Target: Thioredoxin domain-containing protein.

Target sequence: MKHQTNINEIEQAISKNRLCLFYVKAPDCGVCNVMHSKVERLVEDYPQLLSFYTDITEEPLIASRFLVYAGPTVLLILEGKEVYRSSRFIDLKELGRKIVQLIEFLEL

Starting binder sequence: QSPEKARELRQLLGLSYMAADDEKTIKEAAAQLQEFVKDSSSPAIKAGVDSLSKLKDVKEAIESLKNIYKILKAEQ

All structures and binding outcomes here are computed predictions, not measurements.

A quick pass on Q to A at position 11 with L to M at position 13 predicts better binding. In the binder's first helix, A11 still rests against target K81 but gives up the glutamine's hydrogen bond to the backbone of target E79. M13 packs against target F105, which the leucine only grazes, and binder R7 gains hydrogen bonds to the target backbone at I14 and S15. Neither mutation can be credited alone, and both carry forward in the incumbent, the best design so far.

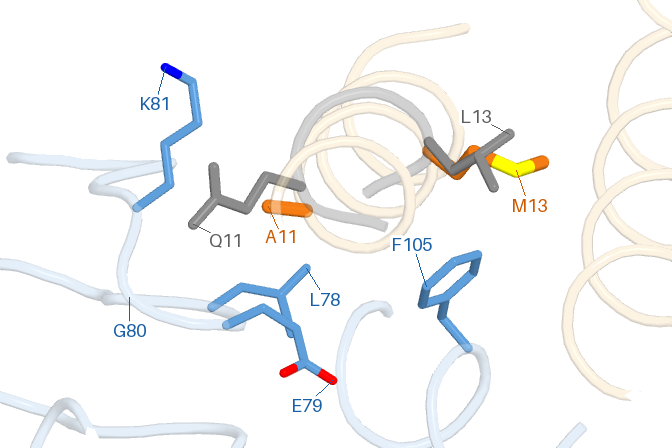
Q to A at position 11 and L to M at position 13, with old side chains gray, new ones orange, and target residues including E79, K81 and F105 blue. Dashes in these pictures mark polar contacts in a single prediction; the discussion ignores those that don't recur across predictions.

K to R at position 73, compared with the incumbent, produces looser predicted binding. In helix 4, either side chain hydrogen bonds to the backbone of target L108, and arginine also packs against it. However, binder R7 loses its hydrogen bond to the backbone of target E79, which may outweigh that gain. K73 stays.

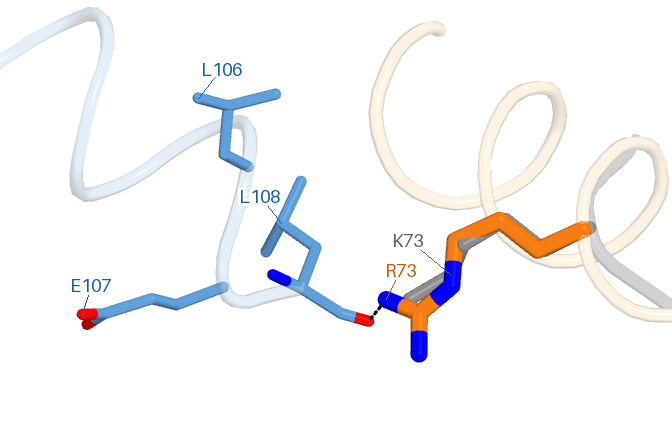
K to R at position 73, beside target L106, E107 and L108.

Should L to S at position 72 be adopted, the target is expected to be held more tightly. Neither residue makes a lasting target contact, so the effect is probably indirect. Binder Y69 switches its hydrogen bond from target R18 to E79, while binder M18 and K66 gain packing against target Q101 and F105, respectively. S72 is kept.

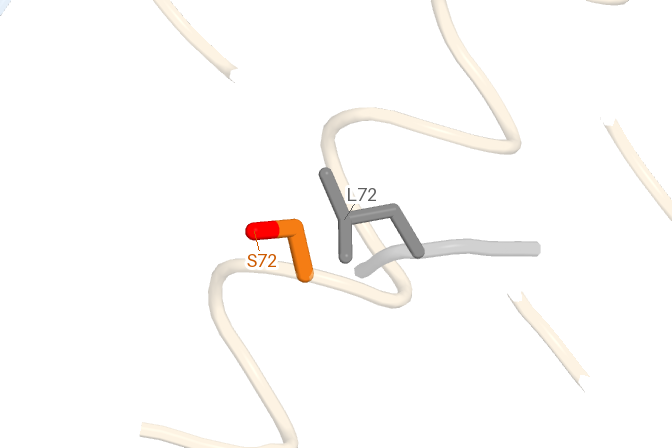
L to S at position 72, with no target residue near enough to draw.

Versus the new incumbent, K to R at position 73 is predicted to bind better. Here the lysine only brushes target R18 and E79, whereas arginine forms a salt bridge with E79 and lies against R18 despite their like charges. The same mutation meets different partners once S72 is present, which may explain the reversal. R73 is kept.

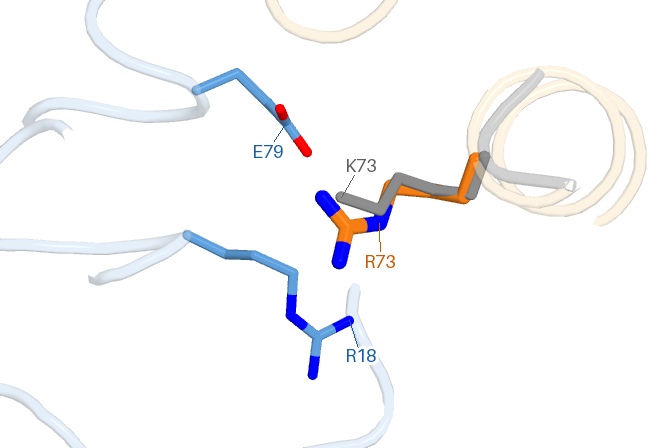
K to R at position 73, beside target R18 and E79.

With Y to N at position 69, the modelled grip on the target is looser than before. The tyrosine in helix 4 hydrogen bonds to target E79 and packs against E79, F105 and L106. Asparagine retains only the F105 contact and is probably too small to span this partly polar, partly hydrophobic patch. Y69 stays.

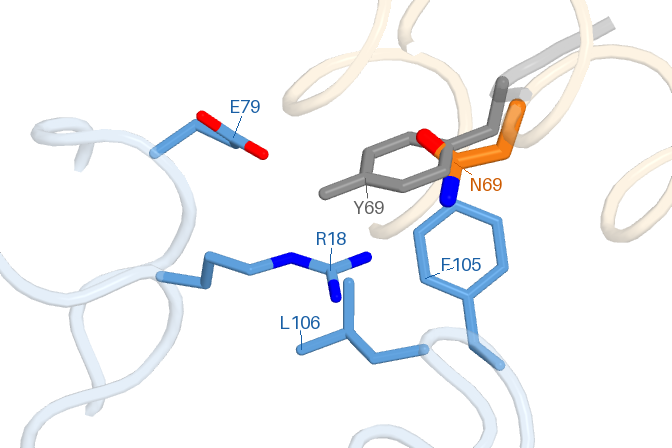
Y to N at position 69, with target R18, E79, F105 and L106.

A quick pass on A to G at position 6 predicts no change in binding. Neither residue at this helix 1 position engages the target, and A6 stays.

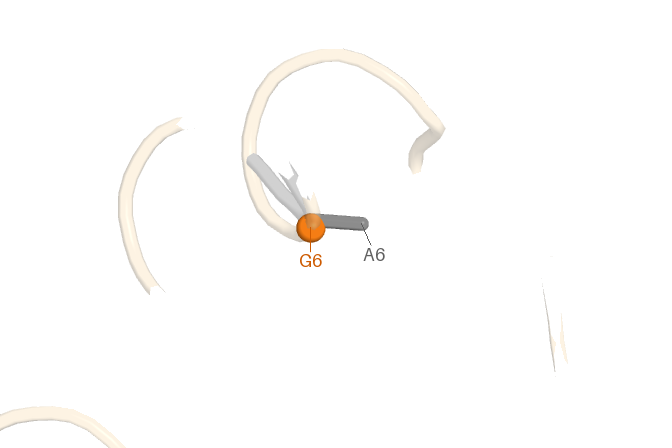
A to G at position 6, with no target residue near enough to draw.

I to K at position 62, compared with the incumbent, produces tighter predicted binding. The isoleucine in helix 4 has no stable target contact, and lysine only just reaches target Q101. Binder M18 gains a backbone hydrogen bond to that glutamine, so the benefit may come from a small adjustment of the interface. K62 joins the incumbent.

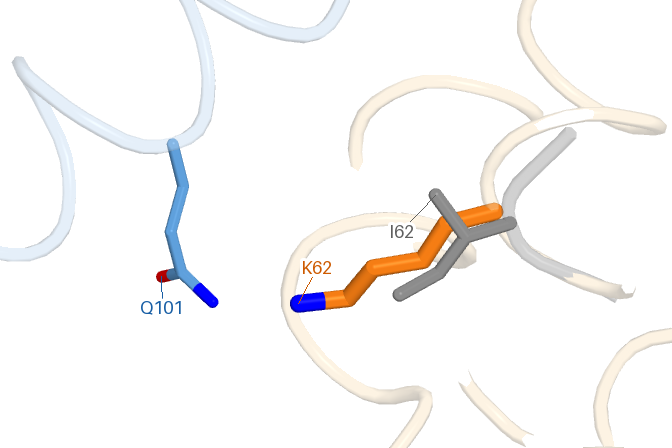
I to K at position 62, near target Q101.

Should G to L at position 14 be adopted, the target is expected to be held far more weakly. The glycine in helix 1 lightly touches target L78, L102 and F105. Leucine packs against these and V83, but binder M13 loses its packing on target F105, as does binder Y17 on target Q101 and E104. The bulky side chain probably props the helix away from the surface, even though its chemistry suits the patch. G14 stays.

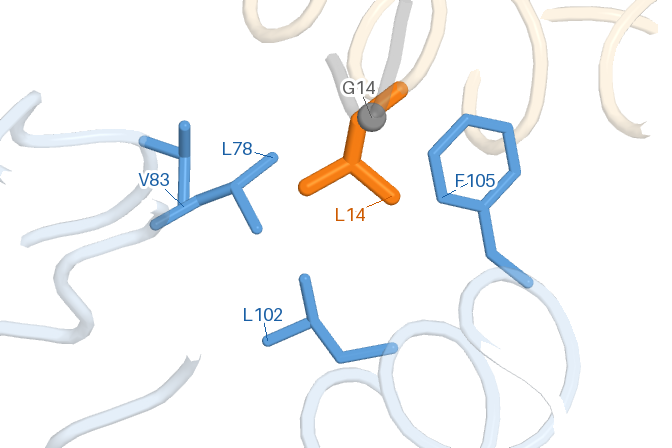
G to L at position 14, facing target L78, V83, L102 and F105.

Versus the incumbent, A to H at position 11 is predicted to bind about equally well. Histidine keeps the contact with target K81 and adds a hydrogen bond to the backbone of target E82. Binder R7 also gains bonds to the target backbone, but binder M18 loses its bond to target Q101. These changes may offset one another, and A11 stays.

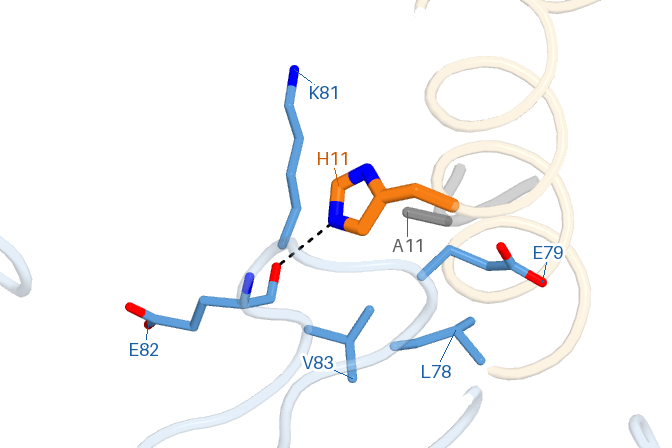
A to H at position 11, with target residues including K81 and E82.

With M to R at position 18, the modelled grip is far looser than before. The methionine in helix 1 nestles among target V83, K98, Q101 and L102. Arginine keeps much of that packing and hydrogen bonds to the V83 backbone, but it brings a positive charge next to K98, probably a poor fit for a largely hydrophobic site. Binder Y17 also loses its hydrogen bond to target E104. M18 stays.

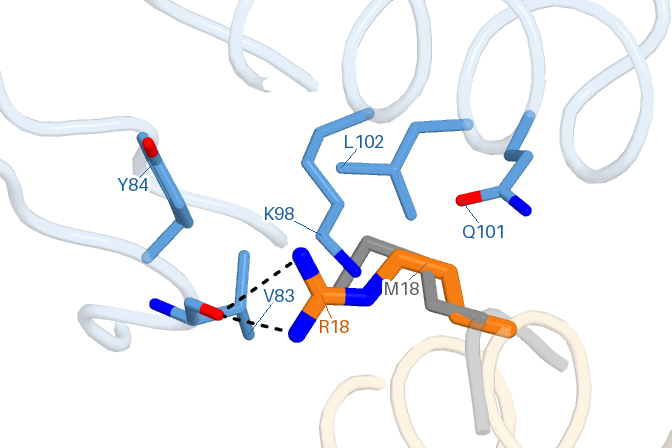
M to R at position 18, among target V83, Y84, K98, Q101 and L102.

A quick pass on M to L at position 13 suggests a neutral effect on predicted binding. Both residues pack against target F105, so in this background either hydrophobic side chain seems to serve. M13 stays.

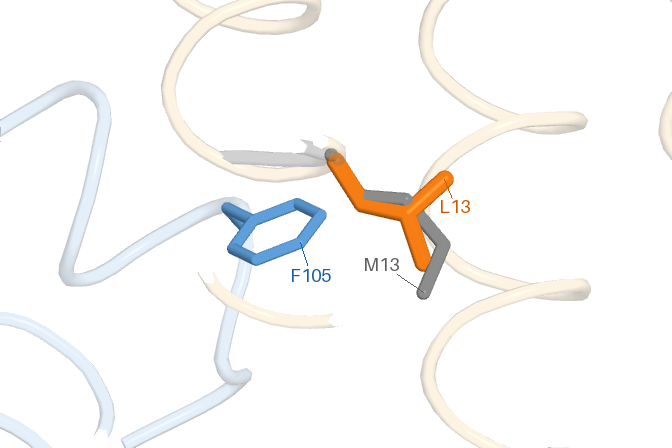
M to L at position 13, beside target F105.

M to V at position 13 with M to H at position 18, compared with the incumbent, produces far looser predicted binding. Valine still meets target F105. Histidine packs against and hydrogen bonds to target Q101 but gives up V83, K98 and L102, and binder Y17 comes away from target Q101 and E104. Lost hydrophobic packing at position 18 is a plausible cause, though the pair does not isolate it. Neither mutation is kept.

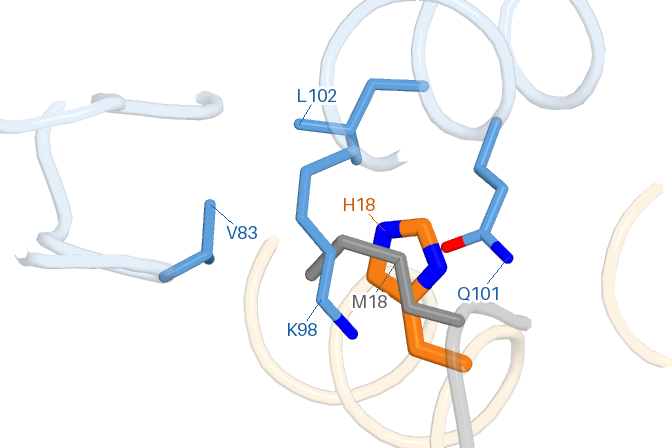
M to H at position 18, with target V83, K98, Q101 and L102.

Should K to R at position 66 be adopted, the target is expected to be held about as tightly. From helix 4, both long, positive side chains lie against target F105 and E107 and form a salt bridge with E107. K66 stays.

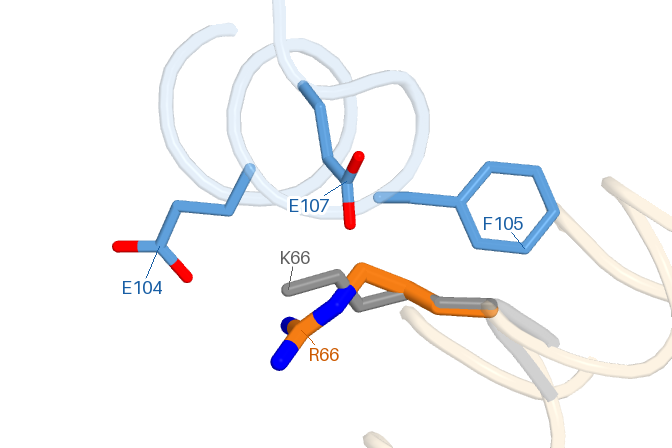
K to R at position 66, beside target E104, F105 and E107.

Versus the incumbent, Y to H at position 69 is predicted to bind worse. Histidine preserves packing against target F105 and L106 but loses both the packing and the hydrogen bond with target E79. Binder M18 also loses its backbone bond to target Q101. Since asparagine misses E79 too, the reach of tyrosine's ring and hydroxyl appears to matter. Y69 stays.

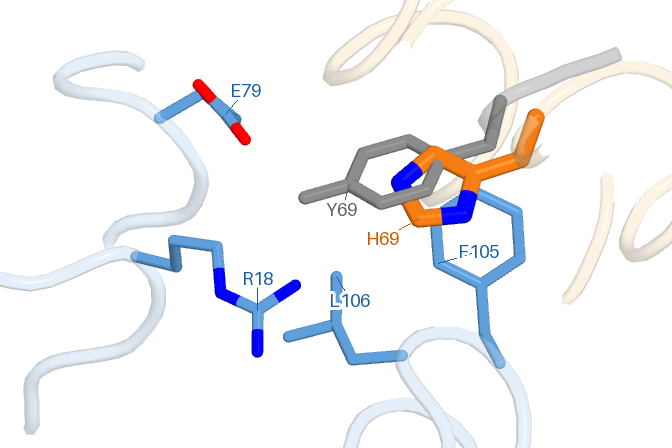
Y to H at position 69, with target R18, E79, F105 and L106.

With E to D at position 8, the modelled grip is about the same as before. The shorter acid in helix 1 no longer packs against target K81 but keeps the salt bridge to it. E8 stays.

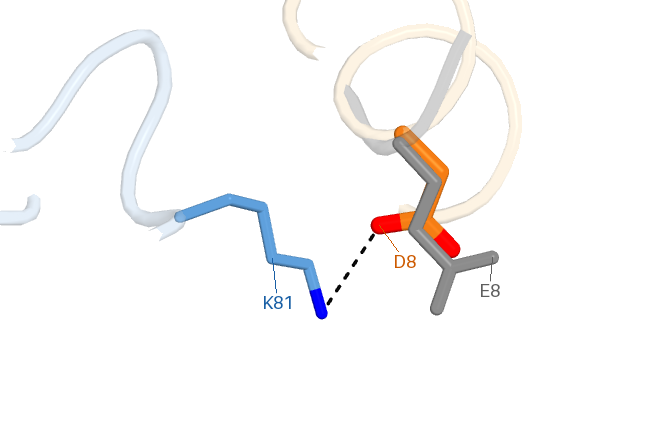
E to D at position 8, beside target K81.

A quick pass on M to S at position 18 with R to Q at position 73 predicts weaker binding. Serine reaches only target Q101, leaving V83, K98 and L102. Glutamine loses the salt bridge to target E79 and hardly meets target R18, which now hydrogen bonds to binder Y69. Either mutation could be responsible, and neither is kept.

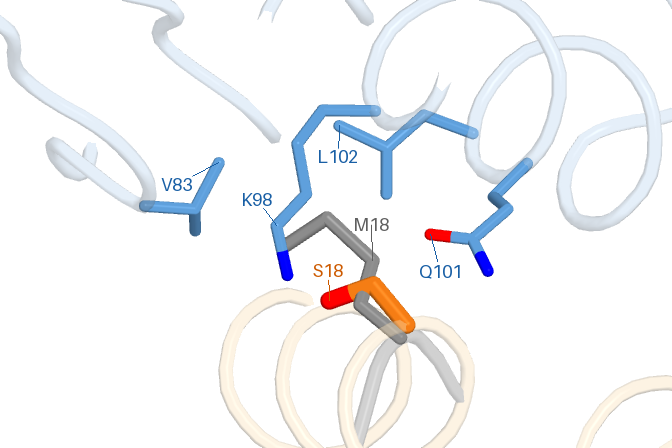
M to S at position 18, with target V83, K98, Q101 and L102.

T to S at position 25 with E to A at position 60, compared with the incumbent, produces roughly equivalent predicted binding. These positions, in helices 2 and 4, make no persistent target contact before or after. The incumbent stands.

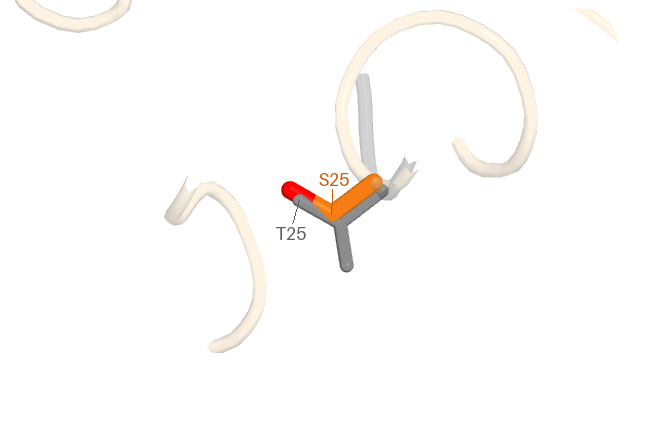
T to S at position 25, with no target residue near enough to draw.

Should E to P at position 8 be adopted, the target is expected to be held about equally tightly. Proline touches target K81 but cannot form the salt bridge. Binder R7 gains hydrogen bonds to the target backbone at S15 and N17, while binder Y17 loses its bond to target E104. The charge at position 8 therefore seems dispensable, though E8 stays.

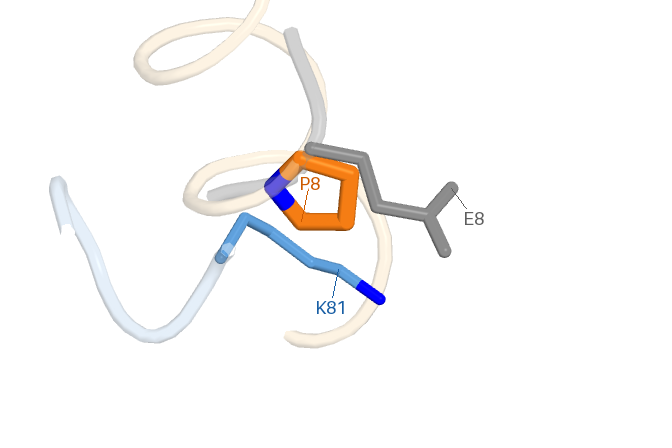
E to P at position 8, beside target K81.

Versus the incumbent, G to A at position 14 with M to L at position 18 is predicted to bind about equally well. Alanine packs against target L78 and F105 without the loss of neighbouring contacts seen with leucine there. L18 retains packing against target K98, Q101 and L102, though it loses V83 and the backbone bond to Q101. A small residue at 14 and a hydrophobic one at 18 appear to be tolerated together. The incumbent stands.

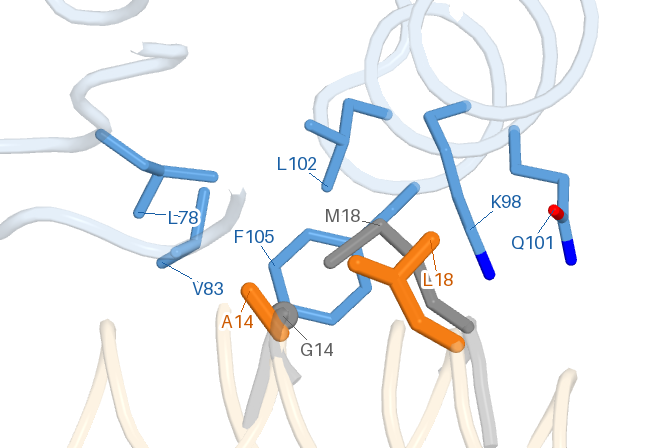
G to A at position 14 and M to L at position 18, with target L78, V83, K98, Q101, L102 and F105.

The best design overall carries Q to A at position 11, L to M at position 13, I to K at position 62, L to S at position 72 and K to R at position 73. It is predicted to bind far better than the start, and its interface is modelled with confidence.

Final binder sequence: QSPEKARELRALMGLSYMAADDEKTIKEAAAQLQEFVKDSSSPAIKAGVDSLSKLKDVKEAKESLKNIYKISRAEQ

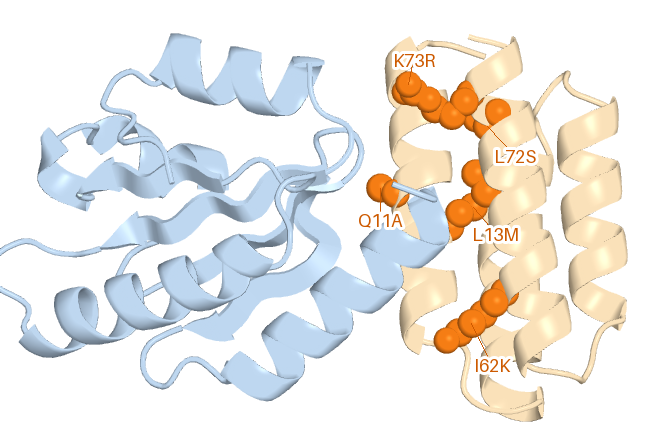
The final complex, with the target pale blue, the binder pale orange, and side chains that differ from the start as orange spheres.

The predictions favor a binder whose helices 1 and 4 cover the target's hydrophobic surface around V83, L102, F105 and L106. In helix 1, that means methionine or leucine at 13, very little bulk at 14, and methionine at 18, with leucine tolerated there alongside A14. Binder Y17 should stay seated against target Q101, E104 and F105, since every large predicted loss disturbs it.

In helix 4, the predictions favor tyrosine at 69 to link target E79 with the hydrophobic patch, lysine or arginine at 66 to pair with target E107, and, once S72 is present, arginine at 73 to pair with target E79. Binder S72 and K62 help despite little or no direct contact, while positions 6, 8, 11, 25 and 60 tolerate the alternatives tried. The changes to avoid are a bulky side chain at 14, a charged or probably any polar one at 18, and a shorter one at 69 that cannot reach target E79.